A binder for this site on a bacterial START-like domain-containing protein faced a mixed chemical problem. Nonpolar side chains lay among many charged ones, mostly acidic. Covering nonpolar surface is generally favorable, but taking water away from a charge is costly unless a suitable partner replaces it.

All structures and binding effects described here were computed, and experiments would be needed to confirm them.

Target sequence: MKEKFELEYLLKTSLRVLDNMIGSPSGLSEWFADNVTVRDDMYSFEWDGAIEKARLLTRKMNSKMKFKWVEDEENEDDYYFEMNIDIDPMTGIASLKIVDFGFPEDIESAKMLWEQQINDLKRIIGA

Starting minibinder, 66 residues: LNPRLMTVPEMRPLLRALTAEIDEQQAGIAERGATPEAVAALEDTQRFLATVFRTYRKANFEERRQ

Co-folded model of the target and the binder:
Amino acid sequence: MKEKFELEYLLKTSLRVLDNMIGSPSGLSEWFADNVTVRDDMYSFEWDGAIEKARLLTRKMNSKMKFKWVEDEENEDDYYFEMNIDIDPMTGIASLKIVDFGFPEDIESAKMLWEQQINDLKRIIGA
Amino acid sequence: LNPRLMTVPEMRPLLRALTAEIDEQQAGIAERGATPEAVAALEDTQRFLATVFRTYRKANFEERRQ
């Protein structure tokens, strides 16, 4: 059974920049995957020549992108991954919060995958 | 090493080893400083872990579906 885990990253950038990077195929193609295409609500992410598909469940401008892997959908499992963005009004620093699911034995590696991808995002946006 | 040629049980210990290596590399940078060589080595290990984990995740979906 997969367990939920959450990550939070603080970024010196605007919500508009973050929303563009998480909320569009072109933005996601810069840091999240080698290439991203979409048809209707079905996203195709490419890594190392392999395609993995996820359905977009929720999109809220300047706030949220929520996805479900096709495999979890086919198995009728209650798993998803999501990216939530916000800005702290006190500091003006943006946050990117990740919610994801992983088997207990895999969570440390899953977090390191996210860390690597967020490092690429930081380089792209200058944060 | 090509993770596409590995089984799920083979990839698990590799992932654990890469995770431990990343922890050690990060600790070394925190203690002795972020030289360009140390940063590059950490980035290489992180990218390899990412490749292995994505391959593992896809293979694990297929195996658990049986």

Each mutant was compared with the reference, meaning the best design so far, initially the starting minibinder. Residues belong to the binder unless identified as the target's.

## Mutant 1: A50->S and R64->Q

Both swaps lay in helix 2, where A50 grazed target L113 and Q116, while R64 rested against target F103 and formed a salt bridge with target E105. Predicted affinity was lower. S50 remained a marginal contact, and Q64 kept the packing but lost the bridge. The bridge from R47 to target D120 also disappeared. Lost charge pairing was a plausible cause, although neither swap was tested alone.

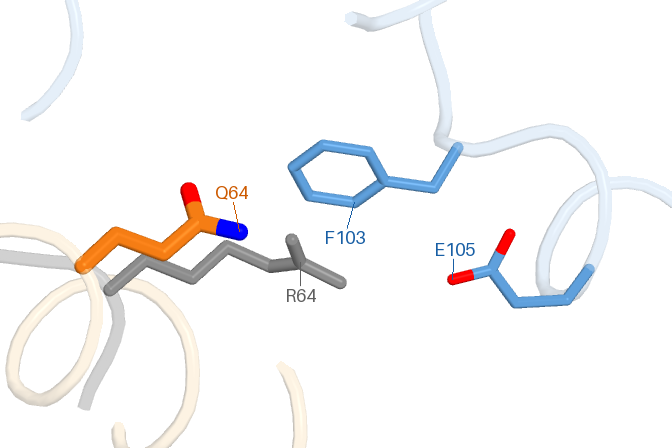
R64->Q beside target F103 and E105, with the old side chain in gray, the new one in orange and target residues in blue. Throughout, dashed lines are the polar contacts of just the one model drawn; the description keeps to bonds found in a majority of the models.

## Mutant 2: R57->L and F61->W

In helix 2, R57 paired with target E52 and touched target W69, while F61 lay against target W69, E71 and D72. This mutant was less likely to bind, by the model. L57 made no lasting contact, and W61 retained only target E71. K58 took over the bridge to target E52, but apparently could not offset the reduced packing.

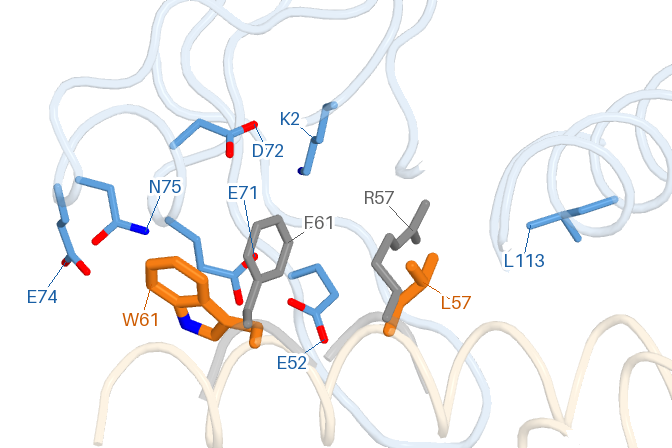
F61->W and R57->L among target residues including E52, E71 and D72.

## Mutant 3: T19->F and Q46->V

T19 in helix 1 touched target E108 and M112 and hydrogen-bonded to target S109. Q46 in helix 2 leaned on target Q116. Together the swaps were predicted to be strongly deleterious. The binder could not be placed reliably, so crowding by the larger phenylalanine was only a conjecture.

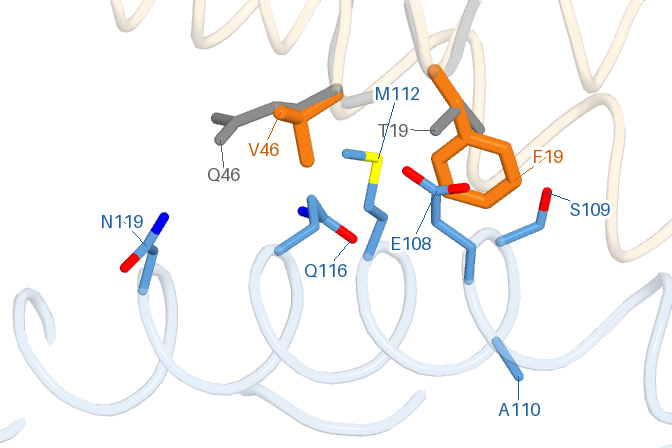
T19->F and Q46->V laid onto the reference's pose, near target E108, S109, M112 and Q116.

## Mutant 4: R4->E and F53->L

The loop residue R4 hydrogen-bonded to the backbone of target D48, and F53 in helix 2 covered target S109, A110 and L113. Predicted affinity was much lower, and no dependable binding arrangement emerged. Placing an acid near target D48, removing the aromatic ring, or both could have been responsible.

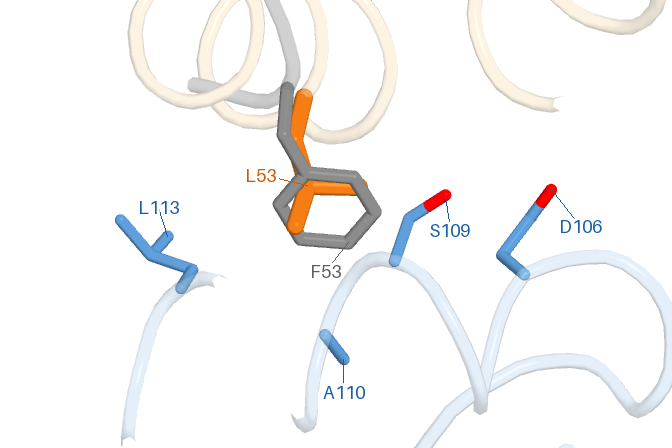
F53->L beside target D106, S109, A110 and L113.

## Mutant 5: L15->H and F61->N

L15 in helix 1 only brushed target S109, whereas F61 contacted target W69, E71 and D72. The pair was expected to reduce affinity. H15 gained a hydrogen bond to target S109, but T19 lost its own, and I22 came away from target M112. N61 made only glancing contacts. The new bond probably did not repay the packing lost along both helices.

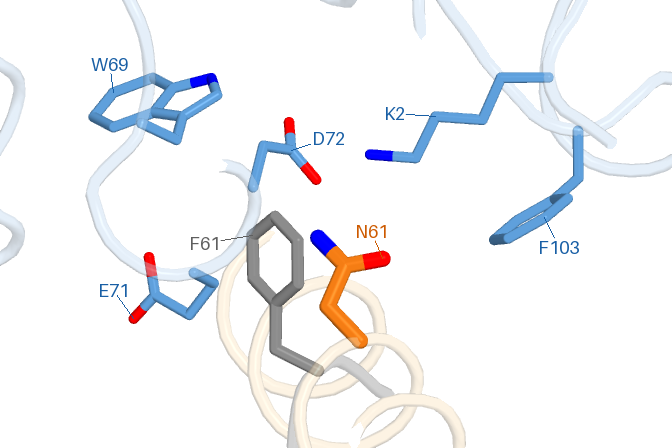
F61->N with target K2, W69, E71, D72 and F103.

## Mutant 6: A50->M and Y56->Q

A50 sat just within reach of target L113 and Q116. Further along helix 2, Y56 both pressed against and hydrogen-bonded to target D106. By the model, the mutant was far less likely to bind. With no trustworthy complex to inspect, excess bulk at position 50 could not be distinguished from loss of the tyrosine as the cause.

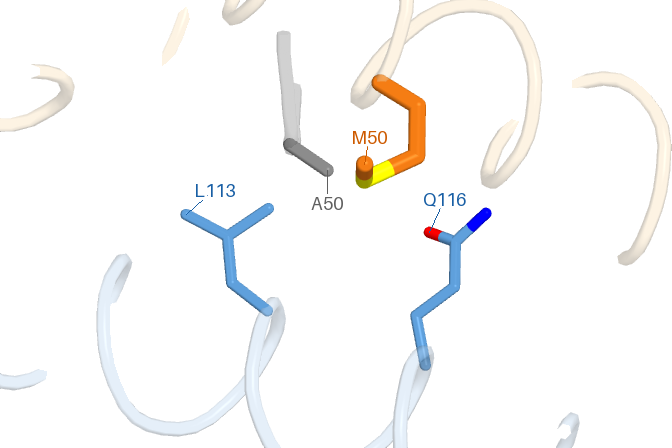
A50->M next to target L113 and Q116.

## Mutant 7: L15->T and A50->W

Both original residues made light contact, L15 with target S109 and A50 with target L113 and Q116. These swaps were expected to reduce affinity sharply, and the binder's placement was again uncertain. Together with the methionine mutant, this suggested little room at position 50, though both large residues had come with another swap.

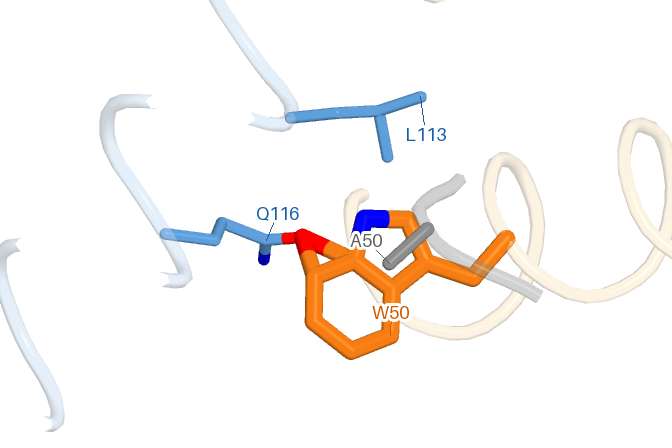
A50->W next to target L113 and Q116.

## Mutant 8: R47->Y and T51->Y

In helix 2, R47 bridged to target D120 while lying near the positive target R123, and T51 hydrogen-bonded to target D48. The change was predicted to be neutral, so the starting design remained the reference. Y47 touched target Q116 and D120, hydrogen-bonding to the latter, and Y51 lay against target D48. New packing and relief from repulsion may have balanced the lost polar interactions.

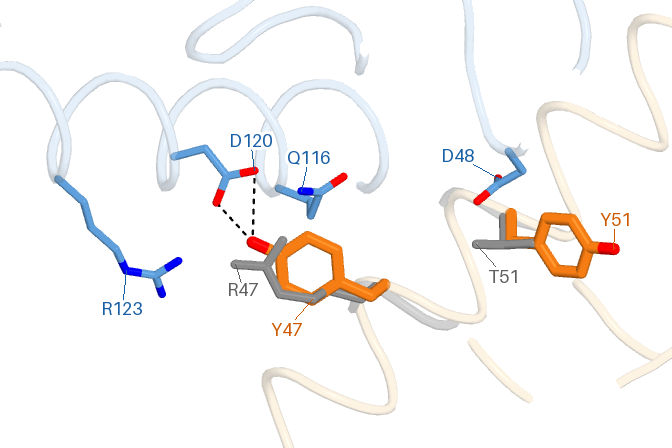
R47->Y and T51->Y with target D48, Q116, D120 and R123.

## Mutant 9: F61->D

This single swap removed the ring that lay against target W69, E71 and D72. Predicted affinity was much higher, and the mutant became the reference. D61 formed a salt bridge with target K2. Elsewhere, F53 and N60 gained contacts with target D106, and K58 replaced R57 as the partner of target E52. Aspartate probably suited this position because it could pair with the lysine, as phenylalanine, tryptophan and asparagine could not.

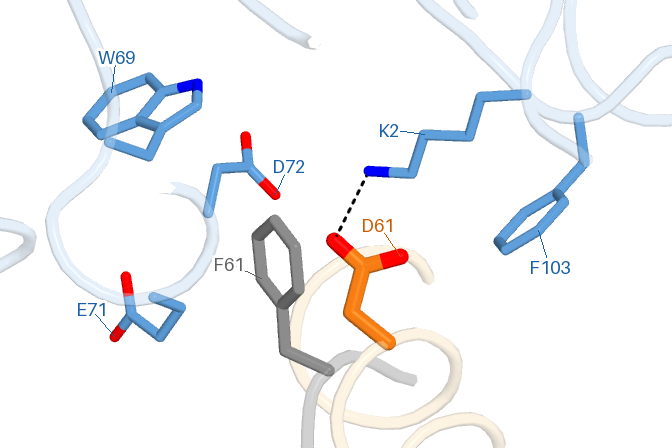
F61->D with target K2, W69, E71, D72 and F103.

## Mutant 10: R47->K and D61->H

In the new reference, R47 touched target Q116 and bridged to target D120, while D61 paired with target K2. The swaps were predicted to be highly deleterious. K47 had no stable contact, and H61 turned to target E71, packing and hydrogen-bonding there. Losing the salt bridges at both positions likely outweighed that gain.

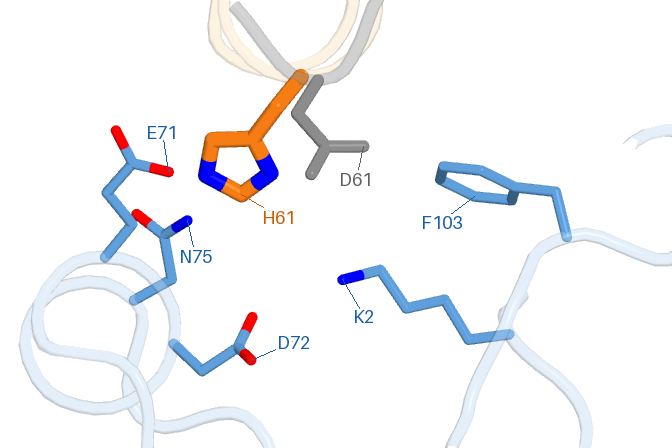
D61->H among target residues including K2, E71 and D72.

## Mutant 11: T19->I and R47->K

T19 rested on target E108 and M112, and R47 engaged target Q116 and D120. The model rated this mutant less likely to bind. I19 extended its packing to target S109, but K47 merely skimmed target Q116. Lysine preserved the charge without preserving the bridge, perhaps because it is shorter than arginine. The isoleucine's own effect remained unknown.

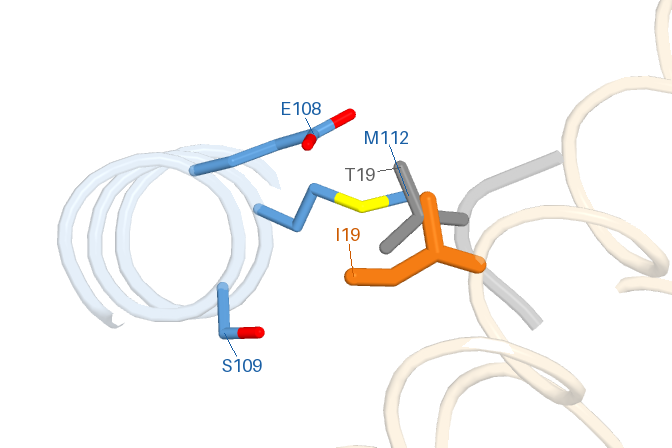
T19->I beside target E108, S109 and M112.

## Mutant 12: R4->H

R4 reached from its loop to hydrogen-bond with the backbone of target D48. Predicted affinity was essentially unchanged, and the reference was kept. H4 found no consistent partner, so the bond appeared dispensable. In hindsight, mutant 4 had more likely suffered from its added negative charge or from F53->L than from losing this bond.

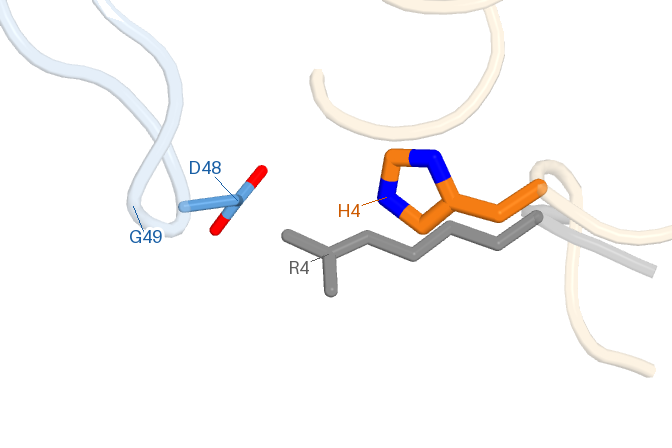
R4->H near target D48 and G49.

## Mutant 13: R65->E

R65, near the end of helix 2, lay against target E71. Reversing its charge was expected to reduce affinity greatly. E65 touched and hydrogen-bonded to target N75, but it also sat close to the acidic target E71, as D61 and E62 now did. This swap stood alone, and repulsion among the clustered carboxylates was the likeliest explanation.

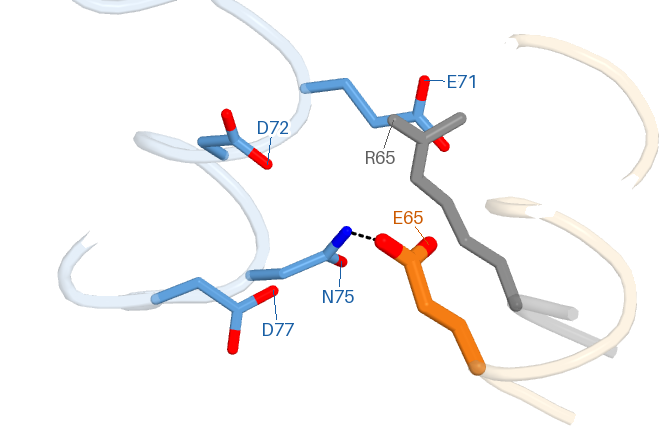
R65->E with target E71, D72, N75 and D77.

## Mutant 14: R47->K and R65->K

R47 contacted target Q116 and D120, and R65 contacted target E71. With lysine at both positions, predicted affinity was lower. K47 scarcely reached target Q116, and K65 shifted to target N75. The salt bridges of K58 and R64 and the hydrogen bond of N60 were also lost. Positive charge alone seemed insufficient, although the decline could not be assigned to either swap.

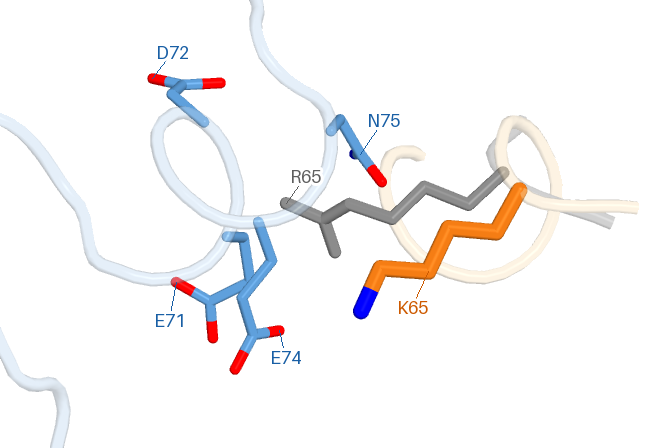
R65->K with target E71, D72, E74 and N75.

## Mutant 15: L49->W and T51->F

In helix 2, L49 touched target M112, while T51 by now only grazed target D48. The pair was predicted to be beneficial and was carried forward with D61 as the new reference. W49 spread across target S109, M112, L113 and Q116, and F51 settled against target D48. Broader coverage probably outweighed the loss of the bridge from R47 to target D120. D23 also no longer sat near the like-charged target E108.

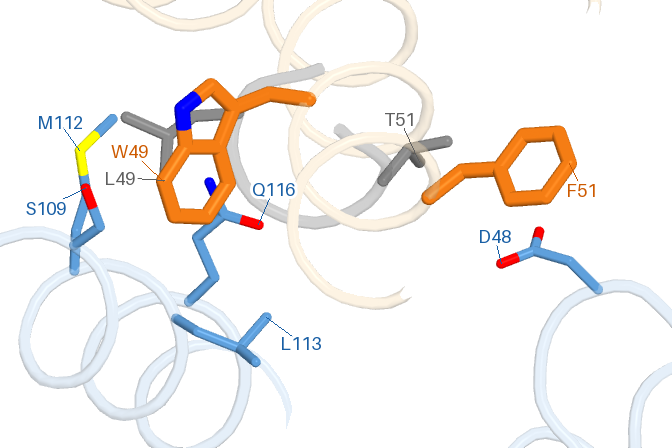
L49->W and T51->F with target D48, S109, M112, L113 and Q116.

## Mutant 16: W49->L and F53->Y

W49 spanned target S109, M112, L113 and Q116, next to F53 on target S109, A110 and L113. Binding was less likely, by the model. L49 reached only target M112, whereas Y53 kept the phenylalanine's contacts. K58 also lost its hold on target E52. The smaller footprint at position 49 offered a reasonable explanation, but a cost from the added hydroxyl could not be excluded.

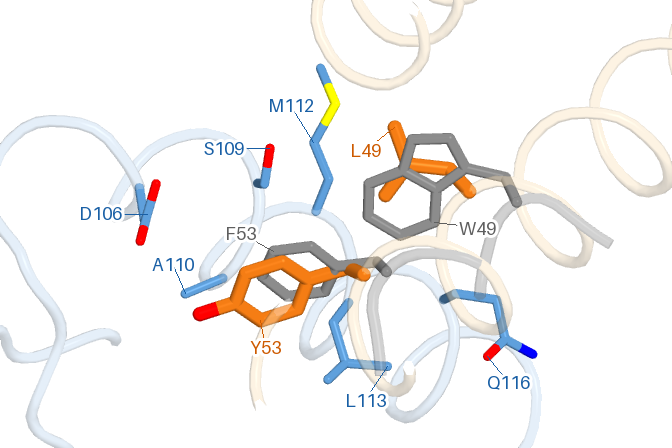
F53->Y and W49->L among target residues including S109, A110, M112 and L113.

## Mutant 17: W49->H and R65->K

W49 covered the target helix around M112. In this reference, R65 touched target E71 and N75 and formed salt bridges with target D72 and D77. The swaps were expected to reduce affinity. H49 hydrogen-bonded to target S109 and still touched target M112, but no longer covered target L113 or Q116. K65 kept only target N75. Both the smaller ring and the missing bridges may have contributed.

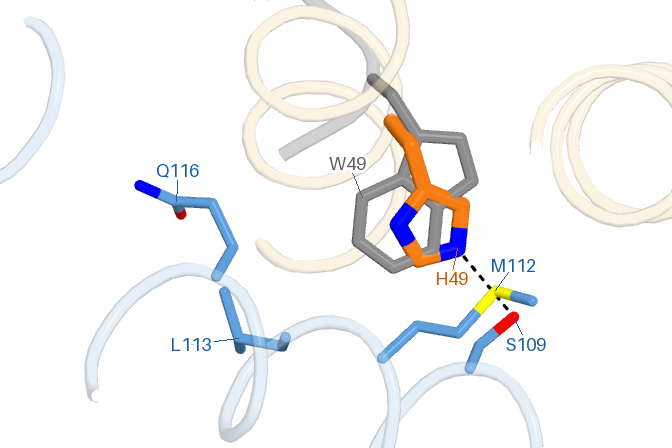
W49->H beside target S109, M112, L113 and Q116.

## Mutant 18: F51->R and Y56->R

F51 lay against target D48, and Y56 held target D106 through packing and a hydrogen bond. Predicted affinity was far lower. R51 still touched target D48, and R56 formed a salt bridge with target D106, so the contacts did not readily explain the size of the drop. As in mutant 6, the tyrosine ring may have supplied a fit that a flexible side chain could not.

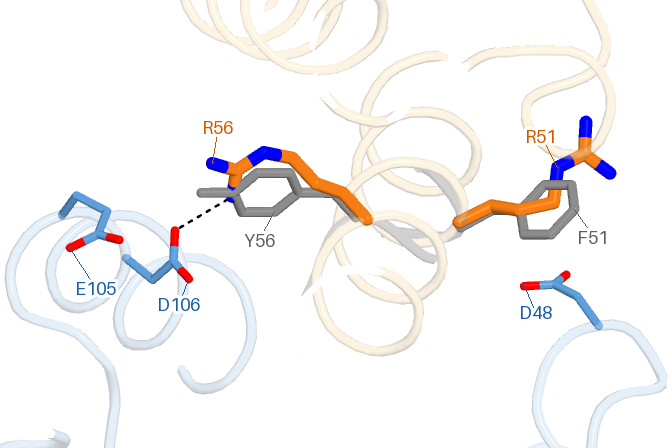
Y56->R and F51->R with target D48, E105 and D106.

## What the predictions favored

The best design overall was mutant 15, which carried L49->W, T51->F and F61->D and had much higher predicted affinity than the start.

Final sequence: LNPRLMTVPEMRPLLRALTAEIDEQQAGIAERGATPEAVAALEDTQRFWAFVFRTYRKANDEERRQ

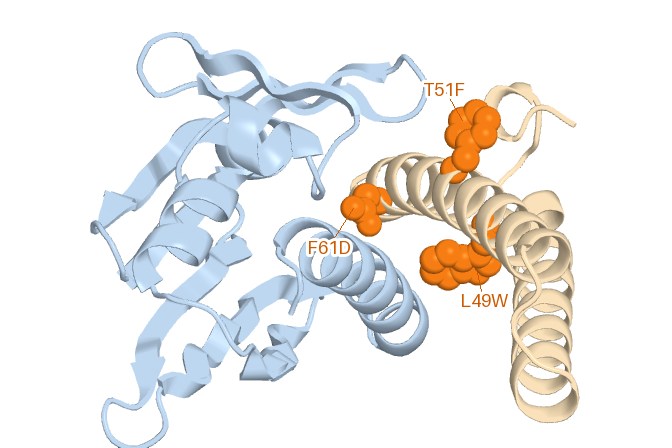
The whole final complex, with the target in pale blue, the binder in pale orange and the side chains that differ from the start as orange spheres.

The predictions favored an interface carried mainly by helix 2, with aromatic residues at its center. W49 and F53 covered the target helix around S109, M112 and L113, supported by T19, I22, Q46 and R54. F51 lay on target D48, while Y56 and N60 hydrogen-bonded to target D106. The evidence for each aromatic residue came from paired swaps, so their separate contributions remained uncertain.

Toward the end of helix 2, the model favored charges matched to their immediate neighbors. Single swaps supported an acid at position 61, facing target K2, and arginine over glutamate at position 65, beside target E71, D72 and D77. K58 and R64 added bridges to target E52 and E105. Position 4 tolerated histidine, and positions 47 and 51 together tolerated tyrosine.

The predictions argued most directly against an acid at position 65. Paired swaps also cautioned against bulk at position 50, smaller side chains at 49, replacement of F53 or Y56, and lysine in place of arginine at 47 or 65. Although the site was largely acidic, the model preferred aromatic coverage and well-placed charge pairs to simply adding positive charge.